# Single mutations in a minibinder against an Rrf2 family regulator

Target, a bacterial Rrf2 family transcriptional regulator: MQLTMHTDYALRVLLYLAHFPDRRIGTREISTAYGISKNHLVRVVQTLAENGFVHATVGRSGGVELRRAPKDICIGDVVRATEASFRLVECHDAVNNTCPIVPVCGLKGLLDTALAAFLAELDKQTLASLVEPRSRGKFVQLVSH

Starting binder, 69 residues: SRRRYRRKIRRLARRAFRMIRRLVRSGKMSPVMAEHYRRYIRRLARQGMAGALNNAINIFSQLLYQEAQ

This is the structural model for those sequences.
Amino acid sequence: MQLTMHTDYALRVLLYLAHFPDRRIGTREISTAYGISKNHLVRVVQTLAENGFVHATVGRSGGVELRRAPKDICIGDVVRATEASFRLVECHDAVNNTCPIVPVCGLKGLLDTALAAFLAELDKQTLASLVEPRSRGKFVQLVSH
Amino acid sequence: SRRRYRRKIRRLARRAFRMIRRLVRSGKMSPVMAEHYRRYIRRLARQGMAGALNNAINIFSQLLYQEAQ
């Protein structure tokens, strides 16, 4: 299983914003800090704003900021909002499934249980748990030029 | 108003729960995954996240109707 680039970048945006809670952050700053495409970040920020994780303001003094406190941002919820589907094997795709043993196959049930466990682990974490005071100074140093 | 917004949130959450029920009854979502999505919908509703509730409904609609055709 591989999370999409969209989800990876969404988590990185939220992590960055959580380390700089007192100001709006331009997408160019985040693009430069992580070395990722500004065009991808614009789409990611739009998804996060539509789902209520960030507030984005246009214009010269515009930028992106968290709309919710980091302690209220569940990591599993971000992943669910940014992943369209979780396919592990052919039988997770009911339209394109060609497996002949689907009616009696326990594999789908096992993999659904594994996917549920993956999400359950992410649900134990908030954005706040990823931004510890001790590591904040190092993060700021690493992204500052 | 905050009262109208809370009614919108409750309406969106109820719609999402009905769609999860349909997905389970049609065999398109396992009971295990349905329980995890119900927890997600409850969290979104508690936090007043109308945009995320709409997104979840859109995802569930794609699962229900694309695969039904």
């Amino acid at each position: 299983m591989q999370l999409t680039m969209h989800t990876d970048y969404a988590l990185r945006v939220l992590l960055y914003l959580a380390h700089f809670p007192d100001r709006r952050i331009g997408t160019r700053e985040i693009s430069t800090a992580y070395g990722i495409s500004k065009n991808h970040l614009v789409r990611v920020v739009q998804t996060l704003a539509e789902n209520g994780f960030v507030h984005a303001t246009v214009g010269r003094s515009g930028g992106v900021e968290l709309r919710r406190a980091p302690k209220d941002i569940c990591i599993g919820d971000v992943v669910r909002a940014t992943e369209a589907s979780f396919r592990l094997v052919e039988c997770h795709d009911a339209v394109n499934n060609t497996c002949p043993i689907v009616p009696v196959c326990g594999l789908k049930g096992l993999l659904d249980t594994a996917l549920a466990a993956f999400l359950a682990e992410l649900d134990k974490q908030t954005l706040a748990s990823l931004v510890e005071p001790r590591s904040r100074g190092k993060f700021v140093q690493l992204v500052s030029h | 108003s905050r009262r109208r917004y809370r009614r919108k949130i409750r309406r969106l959450a109820r719609r999402a729960f009905r769609m999860i029920r349909r997905l389970v009854r049609s065999g398109k979502m396992s009971p295990v995954m349905a329980e995890h999505y119900r927890r997600y919908i409850r969290r979104l509703a508690r936090q007043g996240m109308a945009g995320a509730l709409n997104n979840a409904i859109n995802i569930f609609s794609q699962l229900l109707y694309q695969e039904a055709q």

The site was largely helical. Binder helix 2 lay against target D77, R80 and the stretch from L115 to D123, while helix 3 met target N51 and A81. All structures and binding outcomes here are computational predictions, and none was measured.

Every mutation was made in the binder, on the best design so far, called the parent sequence.

## 1. G48W

Binder loop residue G48 only grazed target R68. With tryptophan there, computed binding fell sharply. No reliable complex was predicted, perhaps because the loop needs glycine's flexibility or has no room for a large ring.

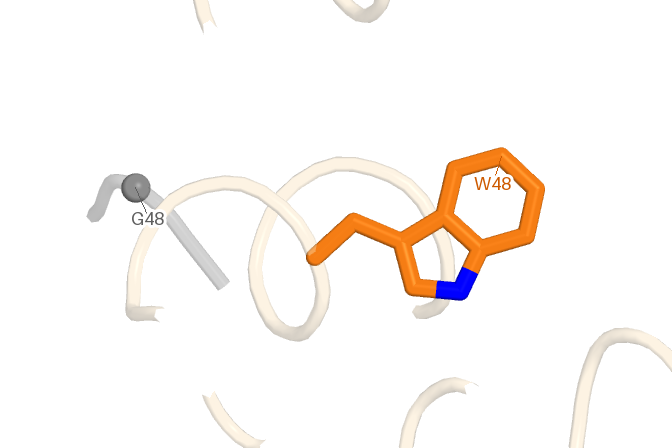
G48W overlaid on the parent's pose, with the old side chain gray, the new one orange and no target residue (blue in close-ups) near enough to draw. These views use one predicted model apiece and draw its polar contacts as dashes; the text counts only contacts that most of the models share.

## 2. Y40D

Y40, in helix 2, rested against target D77 and R80. Aspartate brought a large drop in computed binding. The binder's placement became uncertain, probably because the mutation removed a packing ring and put a negative charge beside target D77.

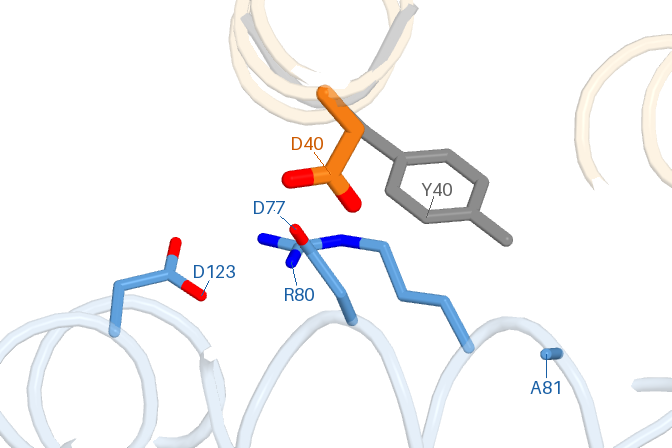
Y40D overlaid on the parent's pose, with target D77, R80, A81 and D123.

## 3. Y40H

The same tyrosine, lying against target D77 and R80, was changed to histidine. Computed binding went up, and this design became the parent sequence. H40 kept both contacts and added a hydrogen bond to D77, suggesting that a compact polar ring suits this charged patch.

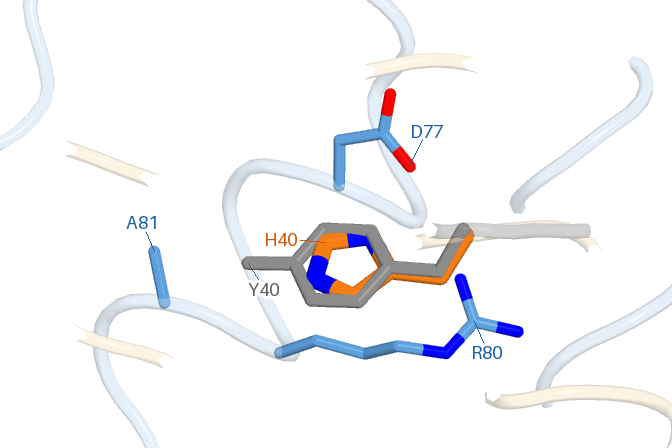
Y40H with target D77, R80 and A81.

## 4. M19L

M19, in helix 1, had no lasting contact with the target. Leucine left computed binding essentially unchanged and was not kept. It too stayed clear of the target, as expected of a conservative swap outside the interface.

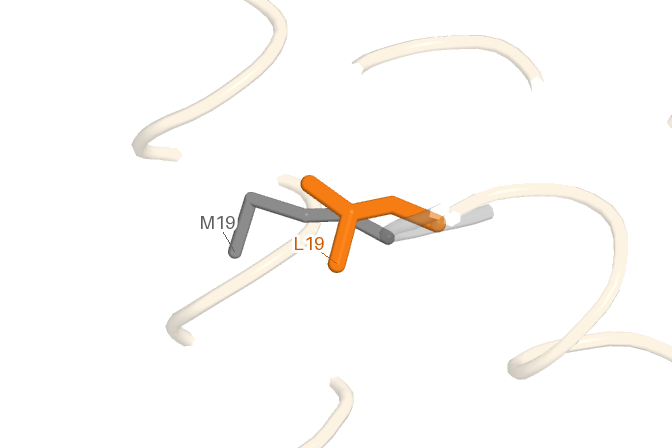
M19L, with no target residue near enough to draw.

## 5. Q69S

The binder's last residue, Q69, made no persistent target contact. Computed binding held level with serine, so the parent sequence stayed. S69 found no partner either.

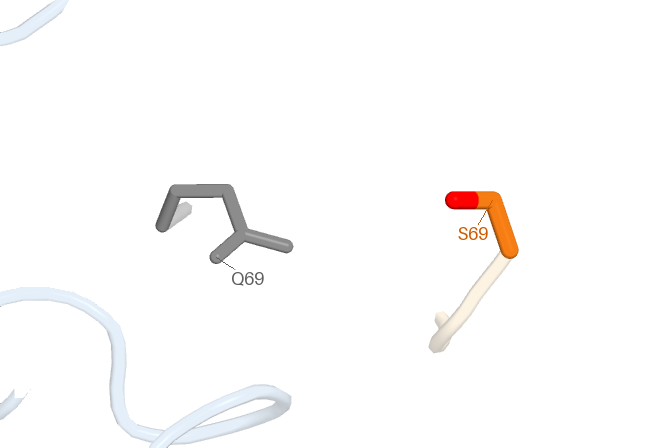
Q69S with the old binder overlaid on the new pose and no target residue in range.

## 6. R43A

R43, in helix 2, formed salt bridges with target D77 and D123 and lay against C74, despite the like charge of target R80 nearby. Computed binding went down steeply with alanine. No dependable pose emerged, which suggests that the arginine anchored the helix between the two acids.

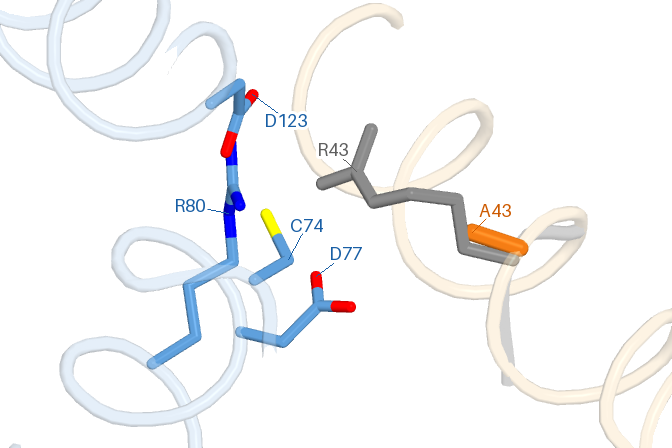
R43A overlaid on the parent's pose, with target C74, D77, R80 and D123.

## 7. R43H

Histidine next replaced the arginine that bridged target D77 and D123. The result was a large fall in computed binding. H43 hydrogen-bonded to D77 but formed neither salt bridge, and binder H36 slipped off target A116 and A120. New hydrogen bonds elsewhere did not compensate. Histidine, shorter and mostly neutral, probably could not engage both acids.

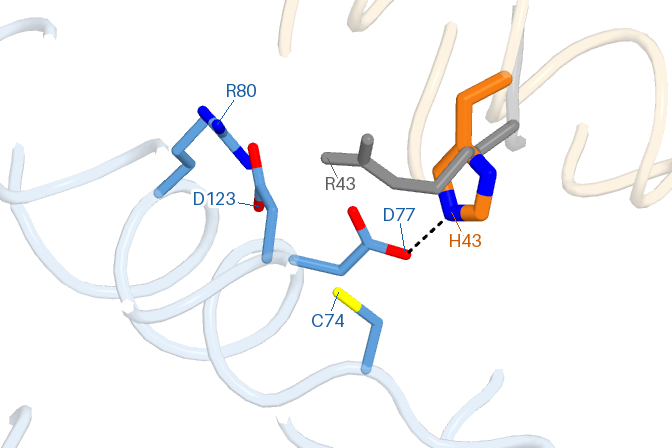
R43H with target C74, D77, R80 and D123.

## 8. Y37W

Y37, in helix 2, leaned on target R80. Tryptophan made little difference to computed binding and was not adopted. W37 met R80 as well, so either ring appeared to serve. Binder S30 lost contact with target D112, and binder N55 with target N51, at no evident net cost.

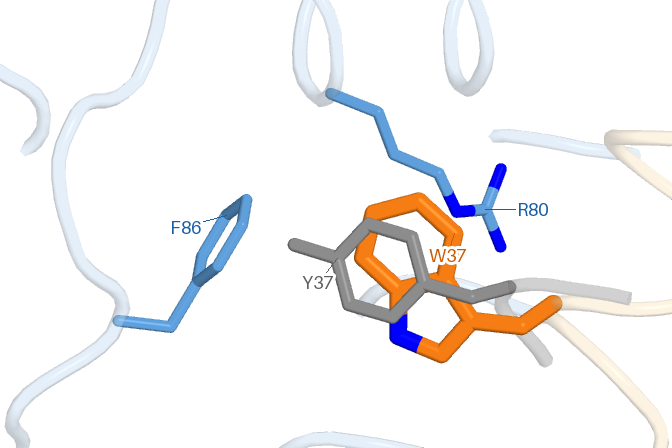
Y37W with target R80 and F86.

## 9. N55G

N55, in helix 3, lay against target N51 and hydrogen-bonded to it and to the backbone of target A81. Glycine lowered computed binding greatly. G55 held no lasting contact. Because design 8 had tolerated losing the N51 contacts, glycine's tendency to destabilize helices may also have contributed.

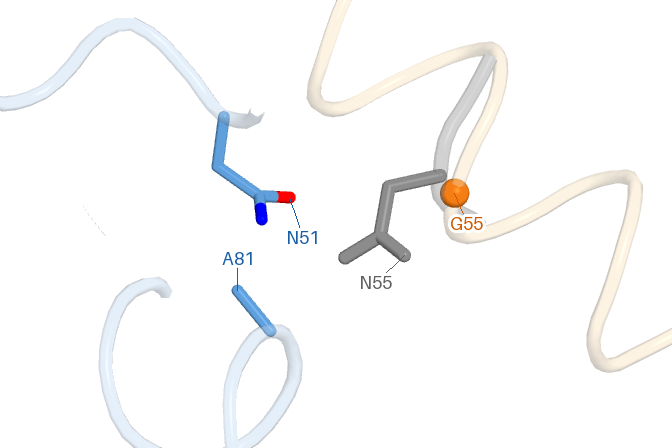
N55G with target N51 and A81.

## 10. I59K

I59, in helix 3, only brushed target R80, E83 and A84. With lysine, computed binding rose, and the mutation joined Y40H in the parent sequence. K59 hydrogen-bonded to the backbone of target R80, A81 and E83. A polar side chain probably suits the exposed carbonyls at this helix end better than a hydrophobic one.

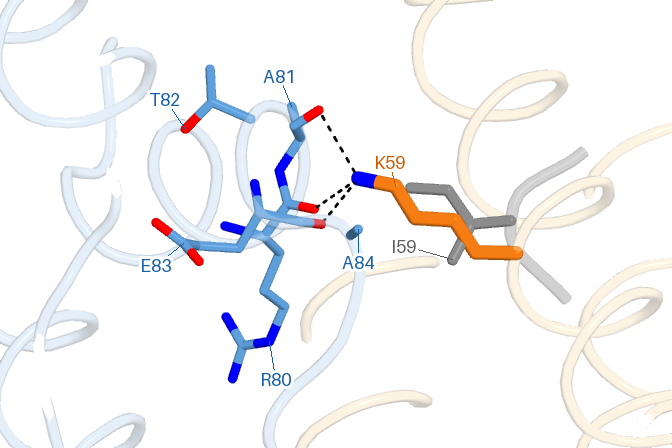
I59K with target R80, A81, T82, E83 and A84.

## 11. R43Y

R43, still paired with target D77 and D123, was changed to tyrosine. Computed binding dropped far below that of the parent sequence. Y43 lay against target C74 and D77 and hydrogen-bonded to the D72 and C74 backbone, but the salt bridges were gone and neighboring contacts shifted. Bulk and hydrogen bonds apparently could not replace the positive charge.

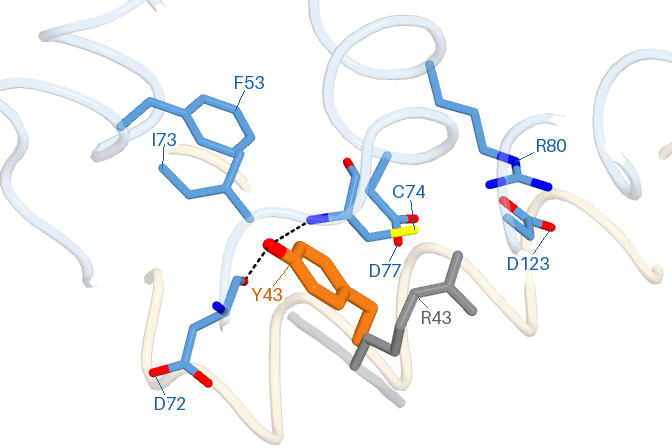
R43Y with target F53, D72, I73, C74, D77, R80 and D123.

## 12. E67W

E67, near the end of helix 3, scarcely reached target V95. Computed binding stayed about the same with tryptophan, which was set aside. W67 rested on target H92, a contact perhaps too peripheral to matter.

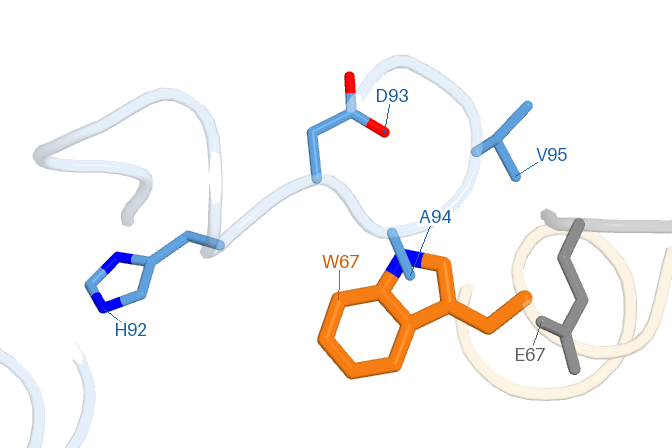
E67W with target H92, D93, A94 and V95.

## 13. G51D

Binder G51, in helix 3, lightly touched target E50 and N51. Aspartate sent computed binding down sharply. D51 formed a salt bridge with target R67, but binder N55 traded its hydrogen bond to the target A81 backbone for one to the E50 backbone. Crowding, or repulsion from E50, may have displaced the helix.

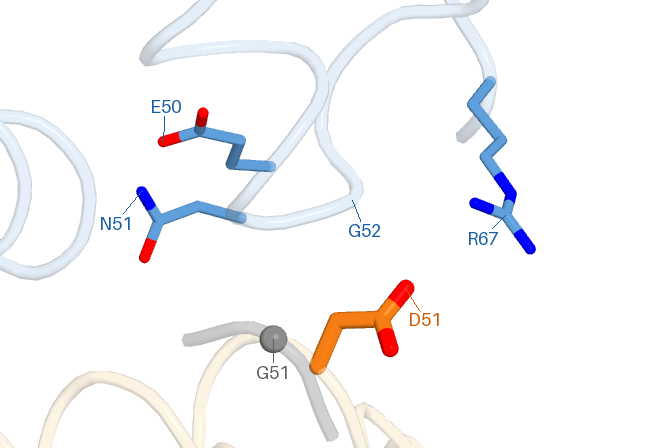
G51D with target E50, N51, G52 and R67.

## 14. H36T

H36, in helix 2, sat against target A116 and A120. Threonine raised computed binding and was carried into the parent sequence. T36 kept the A116 contact, and its backbone hydrogen-bonded to target R80. Binder V32 also gained contact with target A116, and binder R43 packed against target D123. The smaller side chain may have let helix 2 settle closer.

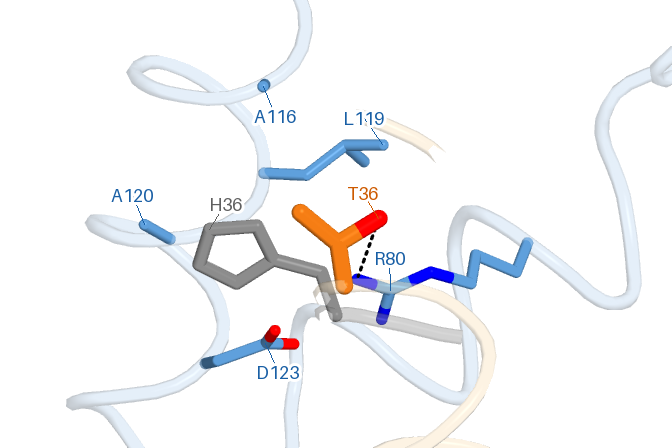
H36T with target R80, A116, L119, A120 and D123.

## 15. N55Q

Glutamine replaced N55, which touched target N51 and hydrogen-bonded to it and to the A81 backbone. Computed binding barely moved, and asparagine was retained. Q55 lay against N51 without either hydrogen bond. Taken with design 9, this suggests that filling the space or supporting the helix mattered more than those bonds.

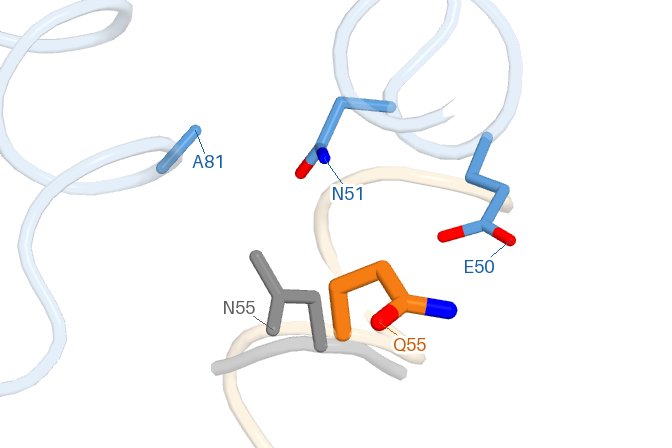
N55Q with target E50, N51 and A81.

## 16. S30K

Binder loop residue S30 lay against target D112. Lysine produced no clear change in computed binding and was not kept. K30 touched target G109 and D112 without forming a salt bridge. The backbone hydrogen bond from binder T36 to target R80 disappeared, so that bond may not explain the gain in design 14.

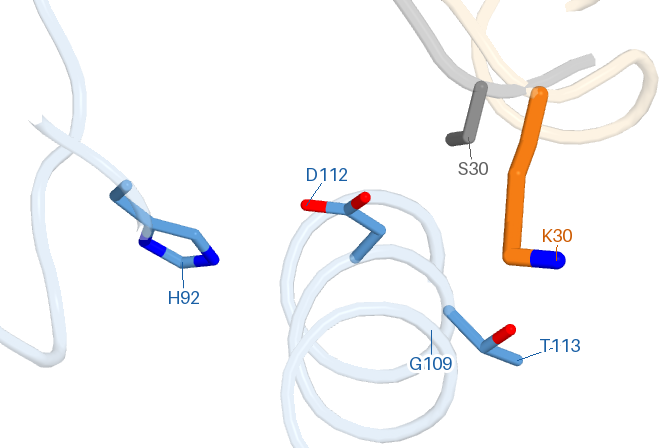
S30K with target H92, G109, D112 and T113.

## 17. K59N

K59 hydrogen-bonded to the backbone of target R80, A81 and E83. With asparagine, computed binding was much the same, and lysine stayed. N59 merely rested on target A84. Lysine's hydrogen bonds therefore seemed dispensable, and the gain in design 10 may have come from replacing isoleucine with a polar residue.

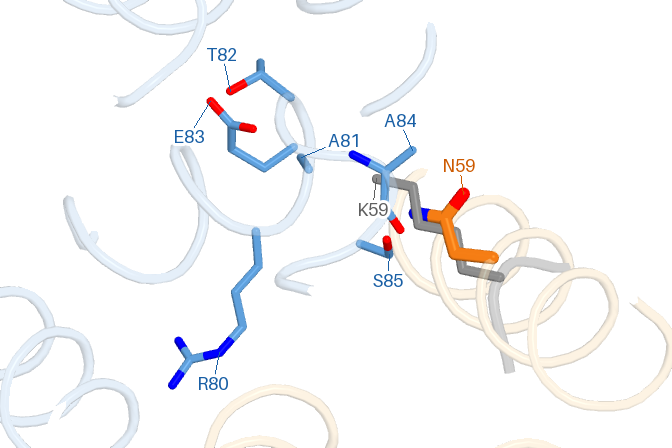
K59N with target R80, A81, T82, E83, A84 and S85.

## 18. E67H

In this parent sequence, E67 had no persistent target contact. Histidine left computed binding level and was not adopted. H67 only grazed target V95, again suggesting a position at the margin of the interface.

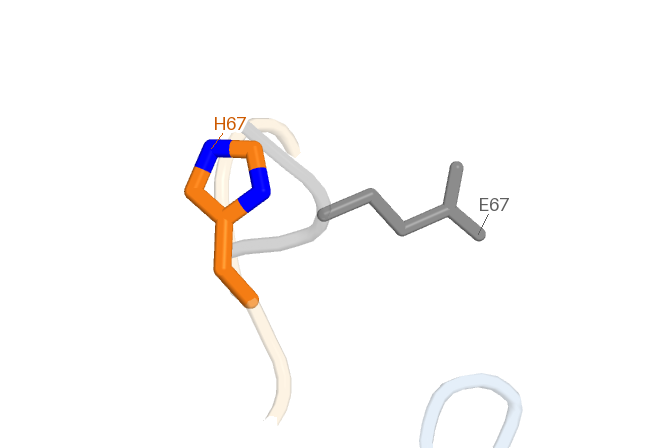
E67H with the old binder overlaid on the new pose and no target residue in range.

## The best design and what the predictions favor

Design 14 was the best overall, combining Y40H, I59K and H36T. Its computed binding was far above that of the starting binder, and its interface was predicted with confidence.

Final binder: SRRRYRRKIRRLARRAFRMIRRLVRSGKMSPVMAETYRRHIRRLARQGMAGALNNAINKFSQLLYQEAQ

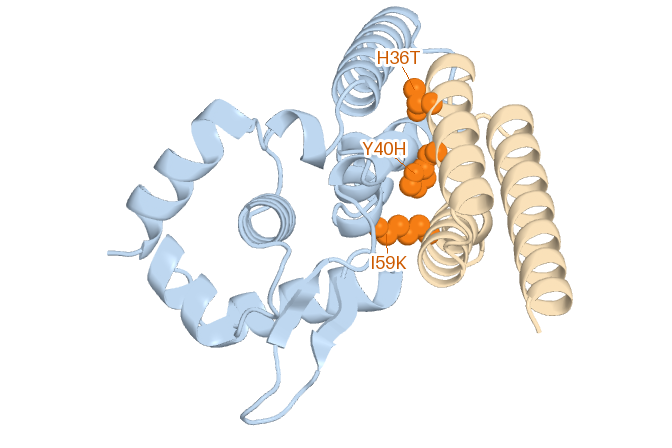
The final complex, with the target pale blue, the binder pale orange and side chains that differ from the start as orange spheres.

The predictions favored a binder built around the target's charged patch. Position 43 called for arginine, whose long, positive side chain spanned target D77 and D123. Position 40 favored histidine, able to pack against target D77 and R80 while hydrogen-bonding to D77. Threonine outperformed the larger histidine at 36, and either aromatic ring tested served at 37.

In helix 3, the predictions favored asparagine or glutamine at 55, against target N51, and a polar residue such as lysine or asparagine at 59. Binder V32 and M33 packed on the target helix around A116, and binder Q47 and M49 met target R68 and its surroundings, although none of these four was varied. The mutations at 19, 30, 67 and 69 mattered little.

The changes to avoid, on these predictions, were alanine, histidine or tyrosine at 43, aspartate beside target acids at 40 or 51, glycine at 55, and tryptophan in place of the loop glycine at 48.